What YoeB asks of a nanobody, one mutant at a time

The target is the endoribonuclease YoeB from Actinomycetes, and the binder is a nanobody; residues in both are counted straight along the chain shown, not by an antibody numbering scheme.

Target sequence: MSLRIVFTPHAWQEYDTWLRHDTKMARRISKLIIDVQRDPHGTGLGKPELLKGPLAGWSSRRINDEHRLIYRVRGDNLEIAACHGHYEDK
Starting nanobody: QVQLQESGGGLVQAGGSLRLSCTVSGRPLSLYNLGWFRQAAGKGREFVAAMSGLSGYTYHTDSVKGRFTISKDSAKNTMYLQMNSLKPEDTAVYYCAHLLVFLGVESPEFYSNWGQGTQVTVSS

Predicted structure:
């Protein structure tokens, strides 16, 4: 069975805002989510990265230069925590 | 990296109102999630409220719910904290900061780029 895609309430509001405001971004986010669902720990689209510090246990993929998809797998769920914003931890 | 400038602190009588501002430099507000914390003397930083710059979604701690309102003005690249019905226990240094993600919204460790703080003093 495929992982269930579960948005946090805030991540859903971000995705819905993209759908209304910038459909190219929404489509890119959707493609990334599908790629993660297919191979959540692999080396797929968006340069997957394990996060550190307060976000330890979460992963990120690039949507573009400004924005990241933040996600994790918990049981049968692919949890999406963000699809907006950039973390300057380099 | 994001730079934040706070303003609007001061001395006000109990029952009064004050509006704090947090201005984002260089980059559009819509790129950021931002929050307000406060720190009373001898206490740790306490979460007050947070907002998404993209969607405008807001979240307030229970103790200020109904009295404080967080808002934004995208043209001025500024987040506001409107504080009404102020009480002496609202006396604190107020900080704005960049929220990394809406997960640990009440935890200071999820925030970065803290402002210098602005003092709010509510007299009885």
């Amino acid at each position: 069975m495929s992982l269930r895609i579960v948005f946090t309430p805030h991540a859903w509001q971000e995705y819905d805002t993209w759908l209304r405001h910038d459909t190219k971004m929404a489509r890119r986010i959707s493609k990334l989510i599908i790629d993660v669902q297919r191979d959540p720990h692999g080396t797929g689209l968006g340069k997957p990265e394990l996060l550190k510090g307060p976000l330890a246990g979460w992963s990120s993929r690039r949507i573009n230069d400004e924005h990241r998809l933040i996600y994790r797998v918990r049981g049968d769920n692919l949890e999406i925590a963000a699809c907006h914003g950039h973390y300057e931890d380099k | 990296q994001v730079q934040l400038q706070e303003s609007g602190g001061g001395l006000v009588q109990a029952g009064g109102s004050l509006r704090l501002s947090c201005t984002v430099s260089g980059r559009p507000l819509s790129l950021y999630n931002l929050g307000w914390f406060r720190q009373a003397a001898g206490k740790g930083r306490e979460f007050v409220a947070a907002m998404s710059g993209l969607s405008g979604y807001t979240y307030h701690t229970d103790s200020v719910k109904g009295r404080f309102t967080i808002s934004k003005d995208s043209a001025k690249n500024t987040m506001y904290l409107q504080m009404n019905s102020l009480k002496p226990e609202d006396t604190a240094v107020y900080y704005c900061a960049h929220l990394l993600v809406f997960l640990g919204v009440e935890s200071p460790e999820f925030y970065s780029n803290w402002g210098q703080g602005t003092q709010v003093t509510v007299s009885s």

Everything below about structure and binding is computed from modelled complexes of the two proteins; none of it has been measured.

True or false: with Y32R + L54R, the binder no longer binds the target as well as the running best, which for now is the starting nanobody. Y32, in CDR1, only brushes the target's H84. L54, in CDR2, packs against the target's E14, T17, W18 and H84.

Result: True; it is predicted to bind less well. The model can't settle either new arginine into a trustworthy position. A likely reason is that a long, charged side chain is a poor replacement for greasy L54 beside the target's W18, though the pair doesn't show which substitution does the harm. The starting nanobody stays the running best.

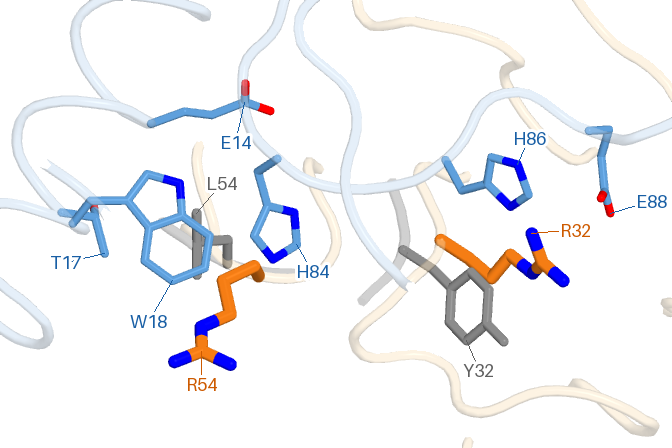
Close-up of Y32R and L54R near the target's E14, T17, W18 and H84, with the old side chains in gray, the new ones in orange and the target's residues in blue. Here and below, any dashes link polar atoms that lie close in one sampled model; only those that persist from model to model count as bonds in the text.

What happens to binding if we go with N33H + F102D? N33, in CDR1, makes slight contact with the target's H10, E14 and H84. F102, in CDR3, packs on the target's H10.

Result: Binding gets weaker, according to the prediction. This happens despite new hydrogen bonds: H33 reaches the target's H10 and E14, and D102 reaches H10. Elsewhere in CDR3, V101 gains packing on the target's I70, but L103 loses its packing on A81 and F110 loses L55. Perhaps the new polar contacts don't repay the lost hydrophobic ones. Neither substitution is kept.

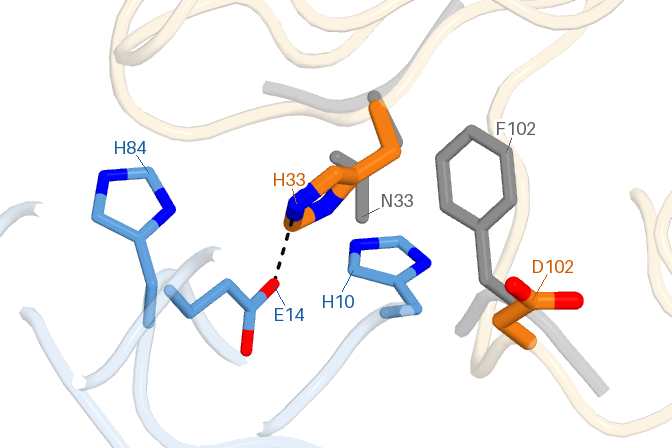
Close-up of N33H and F102D with the target's H10, E14 and H84.

Would it be possible for you to tell me how binding shifts, if at all, with the L31Y + F110E variant of this binder? L31, in CDR1, packs on the target's E66. F110, near the end of CDR3, packs on the target's P54 and L55.

Result: It shifts downward, and the predicted drop is large. Neither new side chain has a position the model is sure of. The likelier weak point is E110, since a negative charge has little to gain beside P54 and L55, but the two substitutions were made together and can't be told apart. The running best is unchanged.

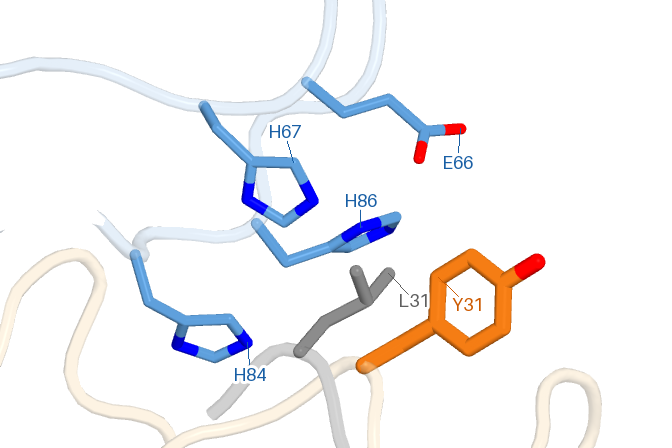
Close-up of L31Y with the target's E66, H67, H84 and H86.

True or false: with L31S + L54T, the binder no longer binds the target as well as the running best. L31 still packs on the target's E66, and L54 still covers E14, T17, W18 and H84.

Result: True; the predicted binding is weaker. T54 picks up a hydrogen bond to the target's H84 and packs there, but loses E14, T17 and W18. S31 has only a light touch on E66, and the nearby R27 of the binder loses its salt bridge with that same residue. Both new side chains are smaller than leucine, so they probably cover less of the target. Neither goes forward.

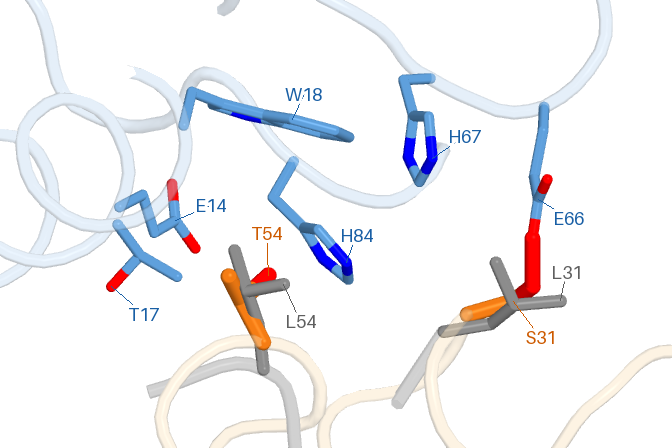
Close-up of L31S and L54T with the target's E14, T17, W18, E66, H67 and H84.

What happens to binding if we go with L31W + N33R? L31 packs on the target's E66, while N33 lies lightly against H10, E14 and H84.

Result: Nothing much; the prediction is roughly unchanged. On paper the mutant looks richer. W31 packs on the target's E66 and H67, and its backbone hydrogen-bonds to H84. R33 forms a salt bridge with E14, packs on H84 and hydrogen-bonds to H84's backbone. The contacts don't explain why this brings no gain. The running best keeps L31 and N33.

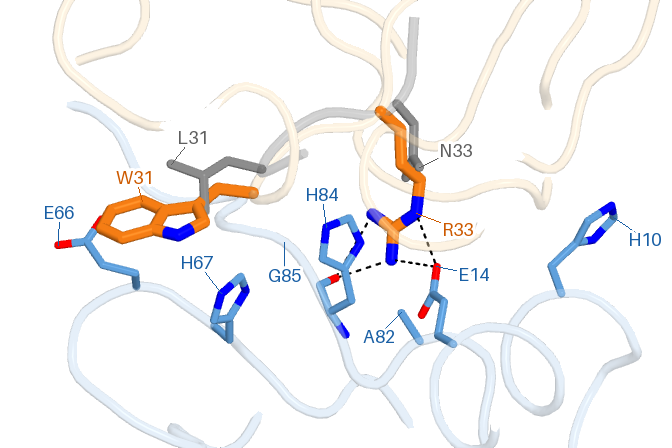
Close-up of L31W and N33R with the target's H10, E14, E66, H67, A82, H84 and G85.

Would it be possible for you to tell me how binding shifts, if at all, with the L54W + F110M variant of this binder? L54 packs on the target's E14, T17, W18 and H84, and F110 on P54 and L55.

Result: It shifts upward, by prediction. W54 keeps all four of L54's neighbors and adds a hydrogen bond from its side chain to the backbone of the target's E14. In CDR2, S52 gains a hydrogen bond to H10 and S55 packs on Q13. M110 still packs on P54. Tryptophan's size and its ability to hydrogen-bond probably help, though M110 may share the credit. Both substitutions are carried forward.

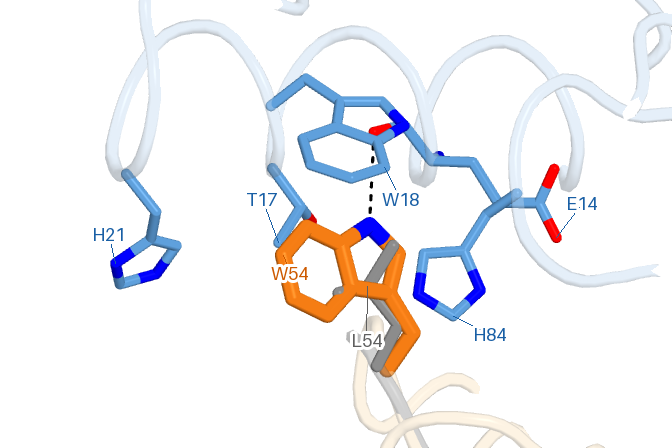
Close-up of L54W with the target's E14, T17, W18, H21 and H84.

True or false: with L31H + L100G, the binder no longer binds the target as well as the running best. In the current complex, L31 has only light contact with the target's E66, H67, H84 and G85. L100, in CDR3, lightly touches P54 and Y87.

Result: False; it is predicted to bind better now. G100 forms a backbone-to-backbone hydrogen bond with the target's H86, and the neighboring V101 packs on G85 and H86, giving up L55. H31 still does little more than graze E66 and H84. Glycine's small size and flexibility may let the loop come closer, but the pair was not split. Both substitutions join the running best.

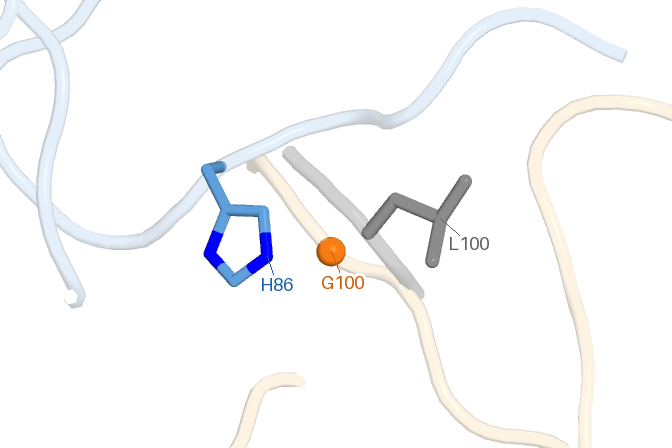
Close-up of L100G with the target's H86, the old binder laid onto the new pose.

What happens to binding if we go with V101T + M110F? V101 packs on the target's G85, H86 and Y87. M110 packs on P54, L55 and Y87.

Result: Binding gets weaker in the prediction. T101 keeps H86 and Y87 but loses G85; F110 keeps P54 and L55 but loses Y87. These are small losses, and they explain the result only in part. The running best holds on to V101 and M110.

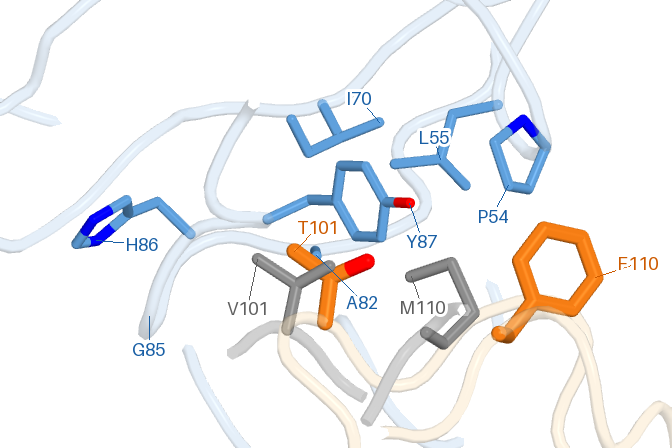
Close-up of V101T and M110F with the target's P54, L55, I70, A82, G85, H86 and Y87.

Would it be possible for you to tell me how binding shifts, if at all, with the W54L + V101S variant of this binder? W54 packs on the target's E14, T17, W18 and H84 and hydrogen-bonds to E14's backbone. V101 packs on G85, H86 and Y87.

Result: It shifts downward, with a large predicted loss. L54 packs on the same four residues, but its side chain can't form a hydrogen bond, and S55 beside it loses its packing on E14. S101 is left with only faint contacts, and a new backbone hydrogen bond from F102 to the target's H10 doesn't make up the difference. Serine is smaller and more polar than valine, so both changes plausibly hurt. Neither is kept.

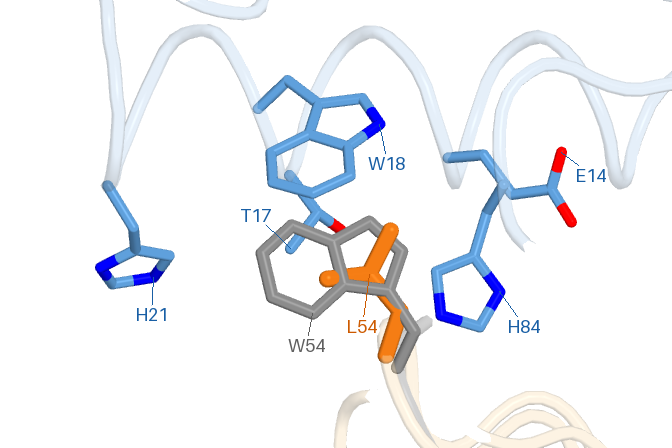
Close-up of W54L with the target's E14, T17, W18, H21 and H84.

True or false: with G100P + Y111K, the binder no longer binds the target as well as the running best. G100 holds the backbone-to-backbone hydrogen bond with the target's H86. Y111, late in CDR3, has no lasting contact with the target.

Result: True; the predicted loss is large. P100 packs on the target's Y87, but the hydrogen bond to H86 is gone. V101 loses G85 and H86, and L103 loses A81. Proline's rigid ring probably doesn't suit the loop shape that glycine allows. K111 finds no steady partner either. The running best stays as it was.

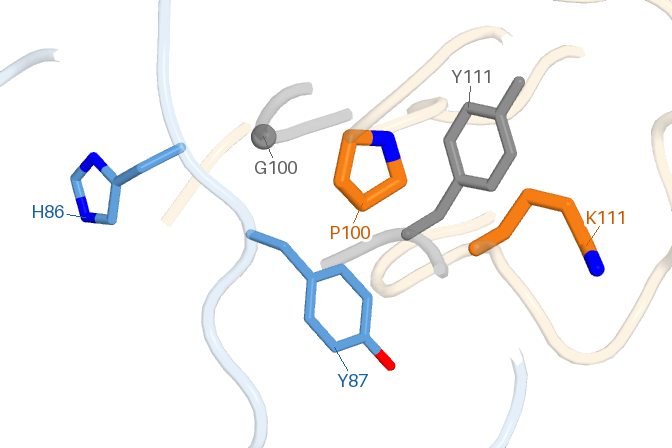
Close-up of G100P and Y111K with the target's H86 and Y87.

What happens to binding if we go with Y57F + G100N? Y57, in CDR2, packs on the target's H10 and Q13, while G100 hydrogen-bonds to H86 through its backbone.

Result: Binding gets weaker, the model predicts. F57 keeps H10 and Q13 and even adds P9. N100, however, loses the hydrogen bond and has only passing contact with H84, G85 and H86. That loss is the likelier cause, given that asparagine is bulkier than glycine, but Y57F can't be cleared. Both substitutions are dropped.

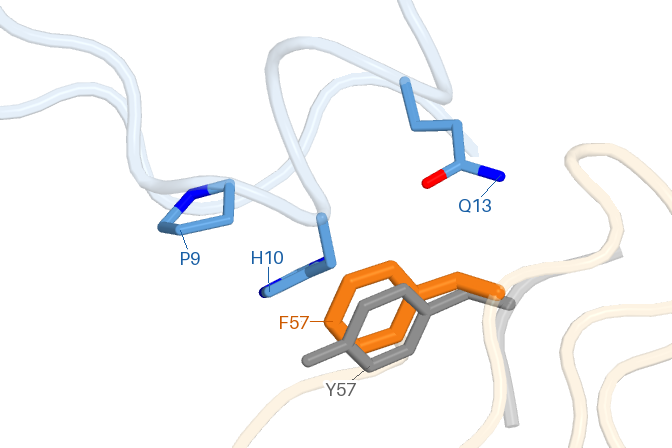
Close-up of Y57F with the target's P9, H10 and Q13.

Would it be possible for you to tell me how binding shifts, if at all, with the Y32K + V101T variant of this binder? Y32 has no steady contact with the target at this stage, and V101 packs on G85, H86 and Y87.

Result: It shifts upward in the prediction. K32 forms a salt bridge with the target's D89, a natural match of opposite charges. T101 packs on I70 and Y87. Nearby, the binder's Q1 now packs on K90 and H98 on both D89 and K90, while R27 gives up its salt bridge with E66 and M110 its packing on Y87. V101T did worse alongside M110F in this same background, so its partner matters. Both K32 and T101 are carried forward.

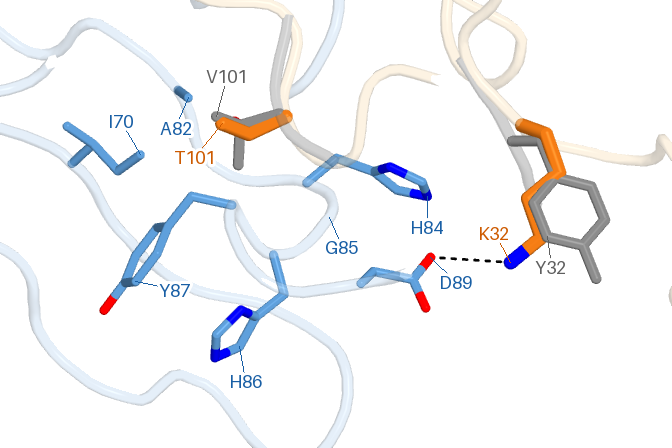
Close-up of Y32K and V101T with the target's I70, A82, H84, G85, H86, Y87 and D89.

True or false: with W54L + S112A, the binder no longer binds the target as well as the running best. W54 packs on the target's E14, T17, W18 and H84 and hydrogen-bonds to E14's backbone. S112, at the end of CDR3, packs on K90.

Result: True; it is predicted to bind less well. L54 keeps the packing but not the hydrogen bond, and S55 again loses E14. A112 has just a faint contact with D89 and K90. The missing hydrogen bond is a plausible cause, with the smaller change at 112 possibly adding to it. W54 and S112 stay.

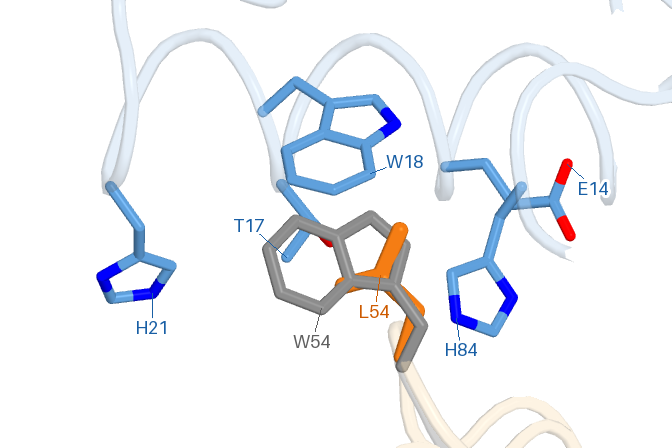
Close-up of W54L with the target's E14, T17, W18, H21 and H84.

What happens to binding if we go with W54L + M110Y? W54 makes the same contacts as before, and M110 packs on the target's P54 and L55.

Result: Binding gets weaker, by prediction. Y110 keeps P54 and L55 and adds a hydrogen bond to P54's backbone, and H31 gains a backbone hydrogen bond to H84. Against that, W54's hydrogen bond to E14 is lost, S55 loses E14, and T101 and L103 both lose I70. Leucine's inability to replace that hydrogen bond probably contributes. The running best is unchanged.

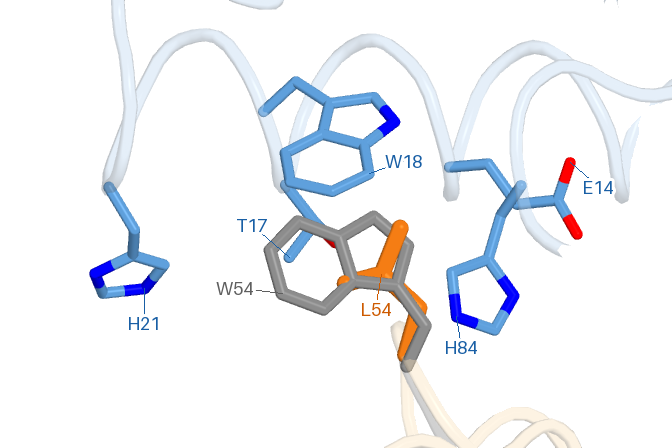
Close-up of W54L with the target's E14, T17, W18, H21 and H84.

Would it be possible for you to tell me how binding shifts, if at all, with the R27Q + E109Y variant of this binder? R27, in CDR1, now forms a salt bridge with the target's D89 and hydrogen-bonds to K90's backbone. E109, in CDR3, packs on P54.

Result: It shifts downward, the model predicts. Q27 has no steady contact, and the surrounding cluster loosens: K32 loses its salt bridge with D89, H98 its packing on D89, and Q1 its packing on K90. Y109 merely skims P54 and Y87. Glutamine carries no charge, so it can't replace the salt bridge, which is a likely part of the loss. R27 and E109 remain.

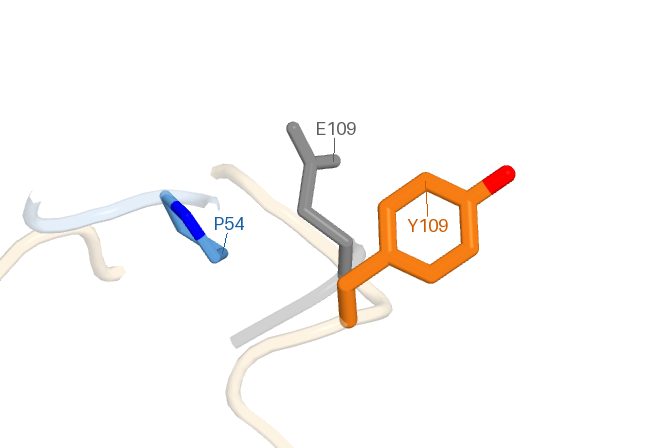
Close-up of E109Y with the target's P54.

True or false: with S55T + S107A, the binder no longer binds the target as well as the running best. S55, in CDR2, packs on the target's Q13 and E14. S107, in CDR3, has no steady contact with the target.

Result: False; the prediction is for better binding. T55 keeps Q13 and E14, packs on H10 as well and hydrogen-bonds to it. A107 still touches nothing steadily. Y57 loses Q13 and L103 loses W58, but threonine's extra methyl group, with its hydroxyl retained, probably makes S55T the more useful half. Both substitutions are carried forward.

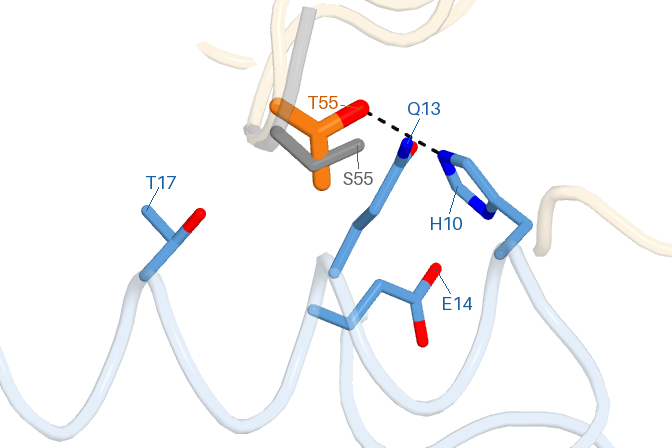
Close-up of S55T with the target's H10, Q13, E14 and T17.

That mutant is the overall best. It carries L31H, Y32K, L54W, S55T, L100G, V101T, S107A and F110M, and is predicted to bind far better than the starting nanobody.

Final nanobody: QVQLQESGGGLVQAGGSLRLSCTVSGRPLSHKNLGWFRQAAGKGREFVAAMSGWTGYTYHTDSVKGRFTISKDSAKNTMYLQMNSLKPEDTAVYYCAHLGTFLGVEAPEMYSNWGQGTQVTVSS

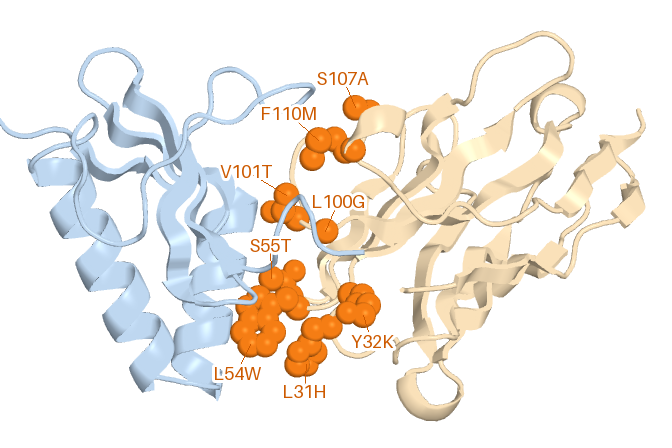
The whole final complex, with the target in pale blue, the binder in pale orange and the side chains that differ from the start as orange spheres.

So what does this target want from a binder? The predictions favor a broad aromatic side chain at binder position 54, lying over the target's E14, T17, W18 and H84 and able to hydrogen-bond to E14's backbone. Arginine, threonine and leucine all appear in weaker mutants there, though always with a second substitution. Next to it, a small side chain with a hydroxyl, such as T55, suits the target's H10, Q13 and E14.

At position 100, glycine is favored, with its backbone bonded to H86; proline and asparagine both lose that bond in weaker mutants. Position 110 seems to want an uncharged side chain against P54 and L55. Methionine is in every improved design, while glutamate, phenylalanine and tyrosine come with losses, each in company. Position 101 is less clear: threonine's fate depends on its partner, and serine accompanies a large loss.

Around the target's D89 and K90, positive charge looks useful. R27 holds D89 in the final model, whereas K32's salt bridge is not among the final steady contacts, so its share is uncertain. Above all, the predictions advise against trading hydrophobic cover for a new polar contact, and against counting contacts as proof: several mutants gain hydrogen bonds and still come out no better.